# Side-chain changes in an antibody Fv against the CheW-like domain of CheA

Target, the CheW-like domain of chemotaxis protein CheA from Cereibacter sphaeroides: VLDGMVVDVGGQTMVVPVSAIVETLRPRPADIHVLGSGDQVVAIRGSLVPIVDCGSIFGFRAPVRSYEESVLLLVETARQKLCALVVDTIHDQRQVVIKGLENGYGRIPGVAAATILGDGRIALIIAPEEAVDIGTS

Starting Fv: VH: EVQLVQSGAEVKKPGSSVKVSCKASGYNFTYSGISWVRQAPGQGLEWMGEILIENGVTYYAQKFQGRVTITADESTSTAYMELSSLRSEDTAVYYCARHRYGSTAILYWGQGTLVTVSS VL: NFMLTQPHSVSESPGKTVTISCTRSSGDVLIHGVQWYQQRPGSAPTTVIYRNVLRLSGVPDRFSGSIDSSSNSASLTISGLKTEDEADYYCQSGDYNLNVTVFGGGTKLTVL

The two are predicted to dock like this:
């Protein structure tokens, strides 16, 4: 059983472990910056935090052009650094039952498991540290 | 174990200033924030402001802007709150409280410091 | 800015369940999140729930948090009430873009 944030990314319902979330916010356009490398960061209380677009890393949609209609989930990596995961919307917070991926999904990078939501939909559970590693490598 | 230990009670006259200390232990002080919250006798909790330790950024509640200064000393793992131009309405218990860097959620509280302002 | 509204008091008998509400006046409670603190008389507050649903280490599982998006509110539920649960309970939330933190007015829980 997992306390999960139910989100939408590119039309796909996904779950993010609430315990991995430090803070949730809607970014302001003025706080989004593009580095010389092309990587995007968000200015968070005087620090620049890398952005990982979940829609892009999972291939569910093209990268968003503006994050102001998106939701950022700030997560902490193992090295005590923050990263911002981009999702399209947040639907709910609820407990979900964890199911293994071998039941038809196979190994998906950045995904820890799956669950069946109360309406019968199957949702993938994001592995935040792995998703960050994919998005920042 | 996370601990926040505050300085002792103080009695002050109107018009003076008070500076309360908050020594932190049991966690990485640098990657955290310290909020200051007060509670007047018989009243609720009132947020005064915070400091983000790593970069020294402060935020103050509008009510206290101009009268409160929050600082920190990383070498001693100590945060400070100074409130100036004291009035009798500032009589309260003042708490420091720790939150994770990047979060507004307070997780651990100091024991409180009573500040009494009387003529 | 926004406000958090709590009932002034609630009461219930030992062994029963009580729910304390916290309504946020503006801004989505799912985005901003709600924390819950317990304050016994003469004591500092202690954290019970953070991020709407997470219990701080050492908090009994009879304390639970929930949200209701339709009313933009959070709730603290205490089951199996004990006399030691008699305390003031405060909700707290913030606005990360405005860099403010706000507490609710507090709810006095009486265990009869």
């Amino acid at each position: 059983v997992l306390d999960g944030m139910v989100v939408d990314v590119g039309g796909q319902t996904m779950v993010v472990p609430v315990s991995a979330i430090v803070e949730t916010l809607r970014p302001r356009p003025a706080d989004i910056h593009v580095l010389g490398s092309g990587d995007q960061v968000v200015a968070i209380r005087g620090s620049l935090v890398p952005i990982v677009d979940c829609g892009s890393i999972f291939g569910f949609r093209a990268p968003v052009r503006s994050y102001e209609e998106s939701v950022l989930l700030l997560v902490e990596t193992a090295r005590q650094k923050l990263c911002a995961l981009v999702v399209d919307t947040i639907h709910d917070q609820r407990q979900v039952v964890i199911k293994g991926l071998e039941n038809g999904y196979g190994r998906i990078p950045g995904v820890a498991a799956a669950t069946i939501l109360g309406d019968g939909r199957i949702a993938l559970i994001i592995a935040p540290e792995e998703a960050v590693d994919i998005g920042t490598s | 174990e996370v601990q926040l230990v505050q300085s002792g009670a103080e009695v002050k006259k109107p018009g003076s200033s008070v500076k309360v200390s908050c020594k932190a232990s049991g966690y990485n002080f640098t990657y955290s924030g310290i909020s200051w919250v007060r509670q007047a006798p018989g009243q609720g909790l009132e947020w005064m402001g915070e400091i983000l330790i790593e970069n020294g950024v402060t935020y103050y509640a509008q009510k206290f802007q101009g009268r409160v200064t929050i600082t920190a000393d990383e070498s001693t793992s100590t945060a400070y709150m100074e409130l100036s131009s004291l009035r009798s309405e500032d009589t309260a218990v003042y708490y420091c409280a720790r939150h994770r860097y990047g979060s507004t959620a307070i997780l651990y509280w100091g024991q409180g410091t009573l500040v009494t302002v009387s003529s | 800015n926004f406000m958090l509204t709590q009932p002034h008091s609630v009461s219930e008998s030992p062994g029963k369940t009580v729910t304390i509400s916290c309504t946020r006046s503006s801004g989505d409670v799912l985005i901003h999140g709600v924390q819950w603190y317990q304050q016994r008389p003469g004591s500092a507050p202690t954290t019970v729930i953070y991020r709407n649903v997470l219990r701080l280490s050492g908090v009994p599982d009879r304390f639970s948090g929930s949200i209701d998006s339709s009313s933009n509110s959070a709730s603290l539920t205490i089951s199996g009430l004990k006399t030691e649960d008699e305390a003031d309970y405060y909700c707290q939330s913030g606005d990360y873009n405005l860099n403010v933190t706000v507490f609710g007015g507090g709810t006095k829980l009486t265990v009869l």

The site centred on the target strand from Val22 to Leu25 and the loop carrying Arg45. The heavy chain also reached target Gln80 and Leu82, and the light chain covered target Ile90 to Gln93. All structures and effects described here were computed predictions, plausible but unverified by measurement.

Binder residues are marked heavy or light, and unmarked residues belong to the target. Numbering is sequential along each chain. Each variant was built on and compared with the reference, the best design up to that point.

## Arg45 and the Ile90 strand

The first variant combined heavy E50D and light Y96K. Heavy Glu50 had formed a salt bridge with Arg45, and light Tyr96 had rested against Glu23, Leu25, Ile44 and Arg45. The pair was predicted to leave the Fv binding less tightly. Heavy Asp50 kept the bridge, but light Lys96 put a positive charge beside Arg45, a likely source of repulsion.

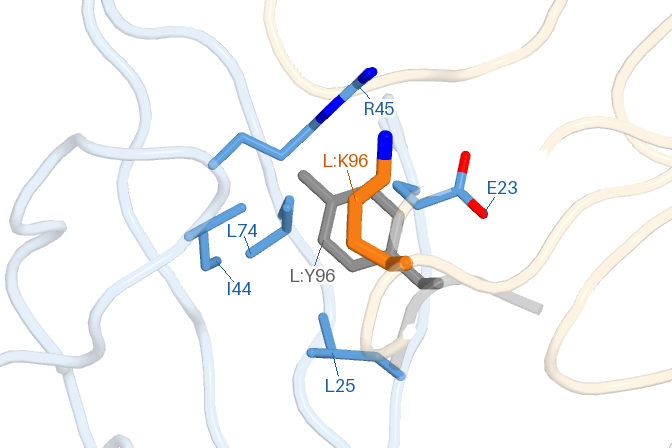
Light Y96K, with the old side chain gray, the new one orange, and target Glu23, Leu25, Ile44 and Arg45 blue. The close-ups each come from a single predicted structure, whose polar contacts are dashed; the description keeps to bonds found in a majority of the models.

Heavy S103M and light L30S replaced a serine hydrogen-bonded to the Val22 backbone and a leucine lying across Ile90, Asp92 and Gln93. For predicted binding, the changes were neutral. Heavy Met103 touched Val22 without that bond, and light Ser30 only grazed the target. A new salt bridge from light Asp28 to Arg26 may have compensated.

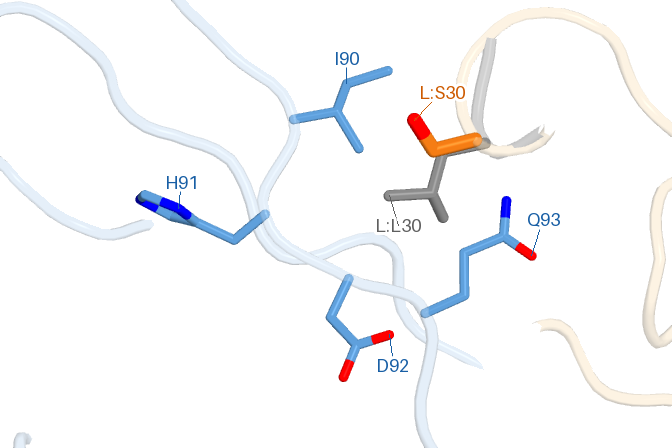
Light L30S beside target Ile90, His91, Asp92 and Gln93.

Heavy E50Q and light L30Q placed amides at the Arg45 salt bridge and the leucine contact with Ile90. With these changes, computed affinity slipped. Light Gln30 still met Ile90 and bonded to the His91 and Asp92 backbones. Heavy Gln50 offered Arg45 only a hydrogen bond, and heavy Tyr59 lost its contact there, so a weaker hold on this arginine seemed the likelier cause.

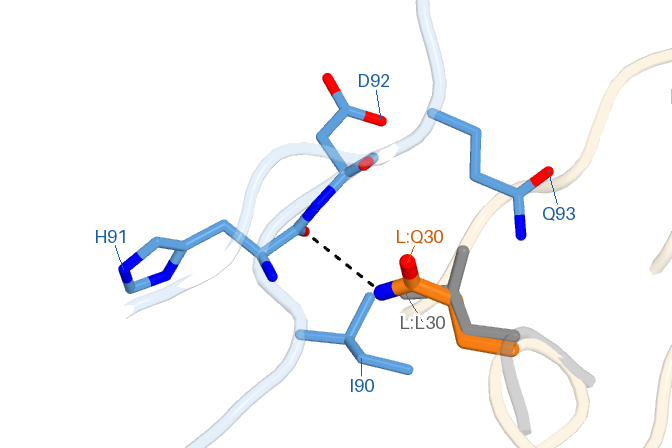
Light L30Q with target Ile90, His91, Asp92 and Gln93.

## The edges of the site

Heavy N55I, heavy R100N and light N52Q came together. Heavy Asn55 had bonded to the Arg45 backbone and light Asn52 to Gln93, while heavy Arg100 had skimmed Val22 and Glu76. The set seemed to diminish modelled affinity. Heavy Ile55 lay against Gly46, heavy Asn100 hardly met Val22, and light Gln52 only brushed Gln93. The lost hydrogen bonds plausibly contributed, although no change was isolated.

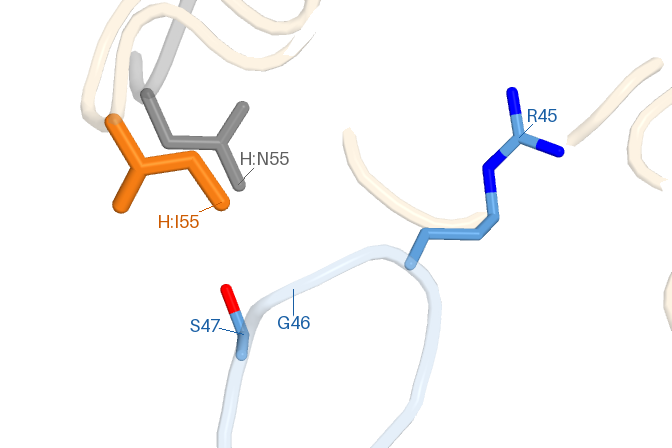
Heavy N55I near target Arg45, Gly46 and Ser47.

The next variant carried heavy N28S with light N97S and L98A. Heavy Asn28 had bonded to Gln80 and light Asn97 to Arg28 and the Arg26 backbone, while light Leu98 had no lasting partner. Against the reference, it lost on predicted affinity. Both serines made only faint contact and light Ala98 stayed free, suggesting that the shorter side chains gave up interactions without replacing them.

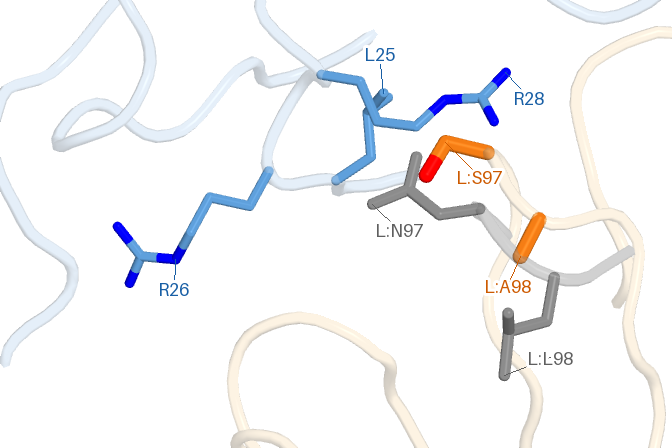
Light N97S and L98A near target Leu25, Arg26 and Arg28.

## The CDR3 loops around Glu23

Heavy G102R and light Y96L replaced a glycine loosely adjoining Val22, Glu23, Leu74 and Leu82, and the tyrosine between Glu23 and Arg45. By prediction, the Fv probably bound just as tightly. Heavy Arg102 bonded to Ser47 and met Leu82 as heavy Tyr101 left it. Light Leu96 kept Glu23 and Arg45, so an aromatic ring appeared dispensable there.

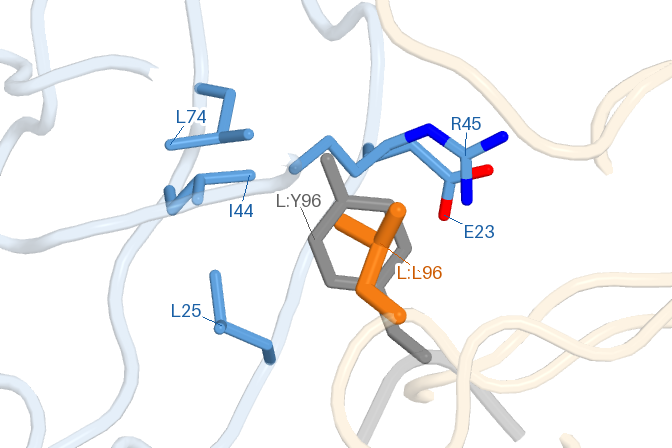
Light Y96L among target Glu23, Leu25, Ile44 and Arg45.

Light V53I and Y96R changed a valine touching Asp3 and that same tyrosine. As far as computed binding went, the pair was detrimental. Light Ile53 stayed on Asp3, while light Arg96 gained a salt bridge to Glu23 but sat close to Arg45. As with lysine, repulsion was a likely cost, here apparently exceeding the value of the bridge.

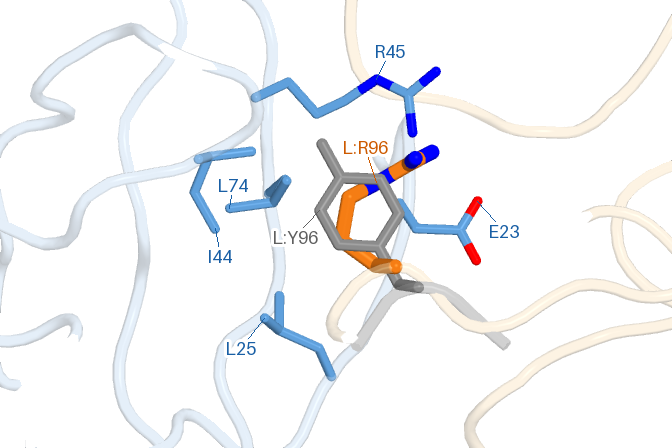
Light Y96R with target Glu23, Leu25, Ile44 and Arg45.

Light L30I, H32N and Y96F altered the leucine over Ile90, a histidine grazing Glu23, and the tyrosine beside Arg45. Predicted affinity was preserved. Light Ile30 retained Ile90 and Asp92, light Asn32 remained marginal, and light Phe96 contacted Glu23, Ile44 and Arg45. The tyrosine hydroxyl seemed to add little.

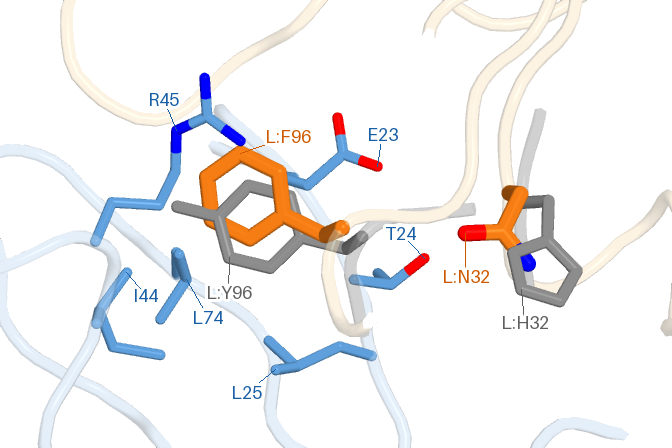
Light Y96F and H32N around target Glu23, Thr24, Ile44 and Arg45.

Heavy Y101I and S103D were joined by light I31T. The tyrosine had touched Leu82, the serine had bonded to the Val22 backbone, and the isoleucine had nestled against Thr24, Leu25 and Val71. Modelled affinity appeared to diminish sharply. Heavy Ile101 kept Leu82, but light Thr31 lost the nonpolar contacts, holding Thr24 only through its own backbone. Heavy Asp103 lost the Val22 bond and brought an acid near Glu23. Both effects may have contributed.

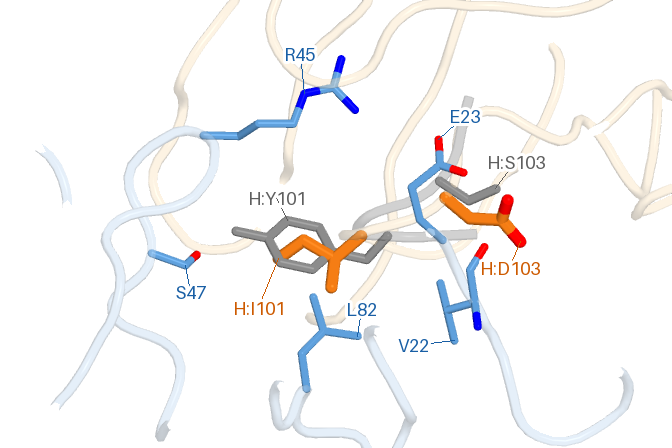
Heavy Y101I and S103D with target Val22, Glu23, Arg45 and Leu82.

Heavy Y31R was combined with light Y96I and N99H. Heavy Tyr31 had scarcely reached Gln80, light Tyr96 had spanned Glu23 and Arg45, and light Asn99 had bonded to Arg45. This variant won on predicted affinity and became the reference. Heavy Arg31 settled against Gln80 despite nearby Lys81, light Ile96 touched Glu23, Leu25 and Arg45, and light His99 largely released Arg45. Light Arg51 gained a salt bridge to Glu23. That bridge and the closer Gln80 contact may have helped, but no single change could be credited.

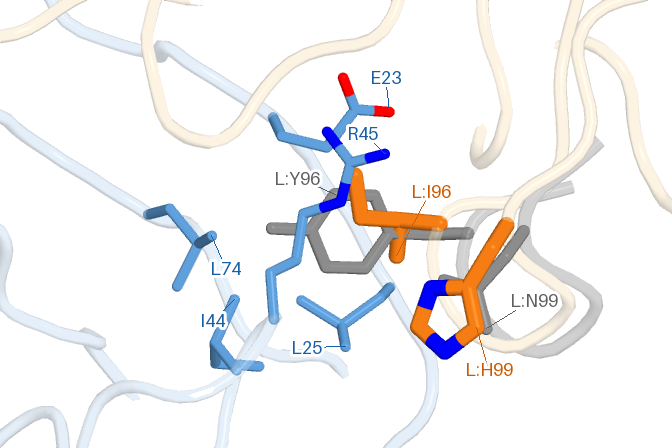
Light Y96I and N99H beside target Glu23, Leu25, Ile44 and Arg45.

## The surface from Ile21 to Arg28

Light G33S and N97V replaced a glycine without stable contact and the asparagine bonded to Arg26 and Arg28. The Fv was predicted to bind more tightly, and both changes entered the reference. Light Ser33 just reached Glu23, while light Val97 leaned on Leu25 and Arg28. Unlike the earlier serine at light position 97, valine replaced the lost hydrogen bonds with nonpolar contact, which may explain the difference.

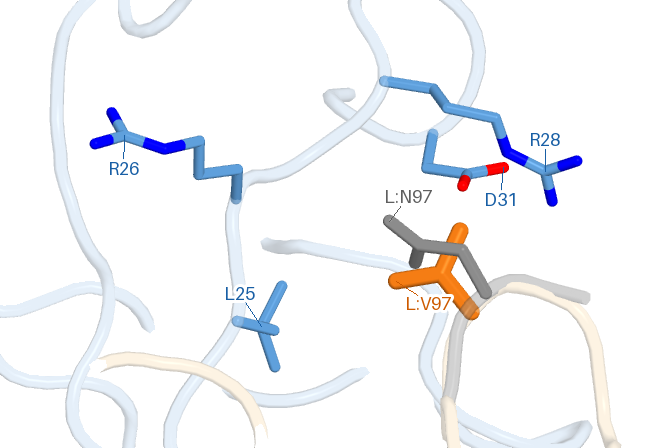
Light N97V with target Leu25, Arg26, Arg28 and Asp31.

Heavy N28H and R31S changed residues bonded to Gln80, while light R51Y replaced an arginine engaging Ile21, Glu23 and Thr24. For modelled binding, the set was neutral and was not kept. Heavy His28 lost its bond, but heavy Ser31 bonded to Gln80. Light Tyr51 covered Met5, Val18, Ile21 and Val22, so hydrophobic contact possibly offset the missing polar interactions.

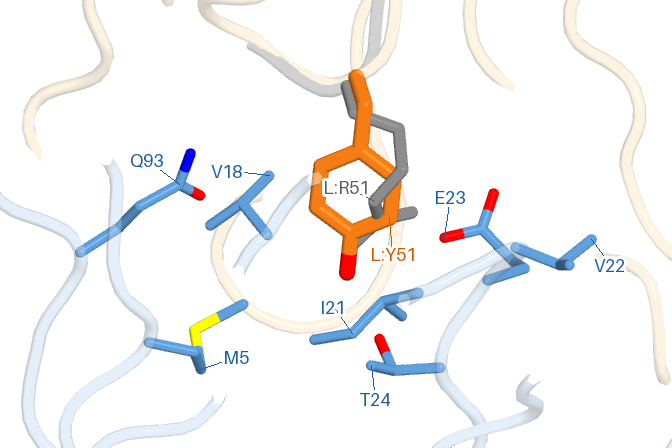
Light R51Y among target Met5, Val18, Ile21, Val22, Glu23 and Thr24.

Heavy H99W and R100W accompanied light I31N. The histidine had brushed Arg45, the arginine had rested on Val22, and the isoleucine had covered Thr24, Leu25 and Val71. Here computed affinity slipped. Heavy Trp99 met Arg45 and heavy Trp100 spread over Val22, Glu76, Gln80 and Leu82, but light Asn31 made only a backbone bond to Thr24. As with threonine there, losing Leu25 and Val71 may have been costly.

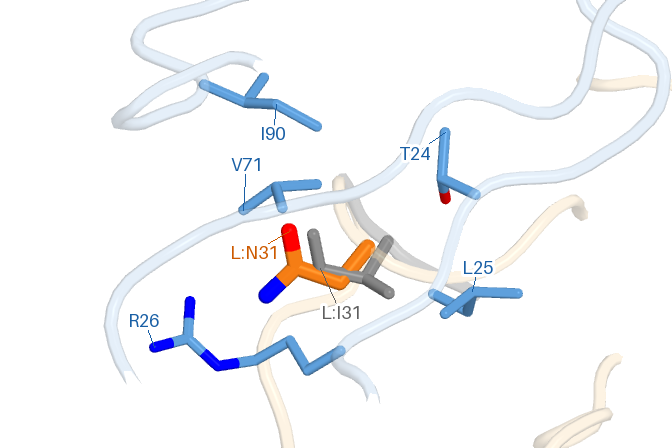
Light I31N near target Thr24, Leu25, Arg26, Val71 and Ile90.

Heavy H99Y and light I31W again changed the histidine near Arg45 and the isoleucine over Leu25 and Val71. They seemed to leave predicted affinity intact, and the reference stood. Heavy Tyr99 contacted Arg45, while light Trp31 kept the isoleucine's partners and added Arg26 and Ile90. Polar losses elsewhere, including the bridge from light Arg51 to Glu23, may have cancelled any gain.

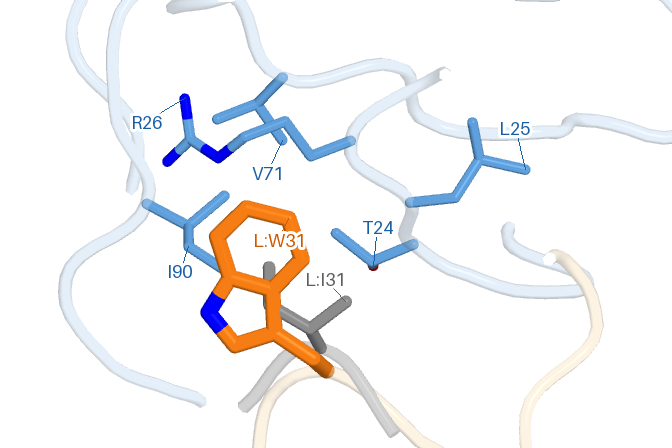
Light I31W with target Thr24, Leu25, Arg26, Val71 and Ile90.

## The flanks of Arg45 and Arg28

Heavy L52V shortened a leucine touching Arg45, and light L98E replaced one with no persistent contact. The variant won slightly on predicted affinity and became the reference. Heavy Val52 stayed on Arg45, and light Glu98 came just within reach of Arg28, perhaps adding weak attraction. Heavy Arg31 and heavy Tyr101 engaged Glu76, but the tyrosine lost hydrogen bonds elsewhere. The contacts did not clearly explain the small gain.

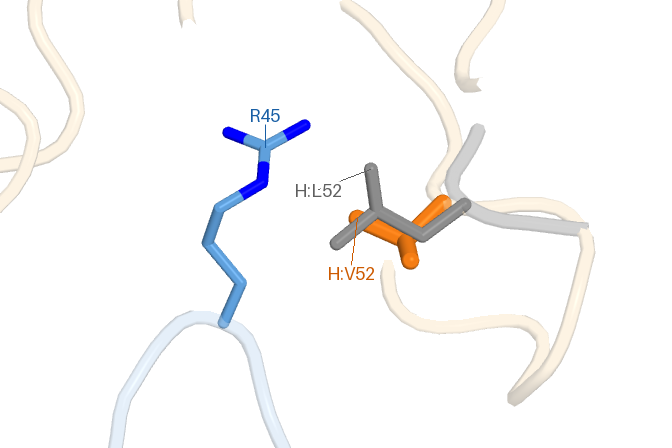
Heavy L52V beside target Arg45.

## The whole interface

The best design carried heavy Y31R and L52V with light G33S, Y96I, N97V, L98E and N99H. It was predicted to bind far better than the start, with a confidently modelled interface.

Final Fv: VH: EVQLVQSGAEVKKPGSSVKVSCKASGYNFTRSGISWVRQAPGQGLEWMGEIVIENGVTYYAQKFQGRVTITADESTSTAYMELSSLRSEDTAVYYCARHRYGSTAILYWGQGTLVTVSS VL: NFMLTQPHSVSESPGKTVTISCTRSSGDVLIHSVQWYQQRPGSAPTTVIYRNVLRLSGVPDRFSGSIDSSSNSASLTISGLKTEDEADYYCQSGDIVEHVTVFGGGTKLTVL

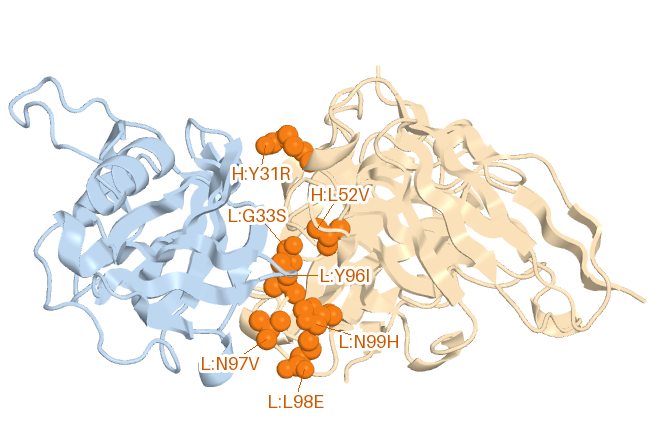
The final complex, with the target pale blue, the binder pale orange, and side chains differing from the start as orange spheres.

Because changes always came in groups, preferences at single positions remained inferences. Around Arg45, the predictions favored the acid of heavy Glu50, hydrogen bonding from heavy Asn55, and nonpolar contact from heavy Val52, heavy Tyr59 and light Ile96. Around Leu25, they favored hydrophobic side chains at light positions 31 and 97. In the best design, the small hydroxyl residues heavy Ser103 and heavy Thr104 held the strand at Val22 and Glu23, while heavy Arg31 paired with Glu76 and light Asn52 bonded to Gln93.

The predictions disfavored variants with a positive charge at light position 96, aspartate or glutamine at heavy position 50, an acid at heavy position 103, a small polar residue at light position 31, or serine at light position 97. Added aromatic bulk brought more contact but no predicted gain.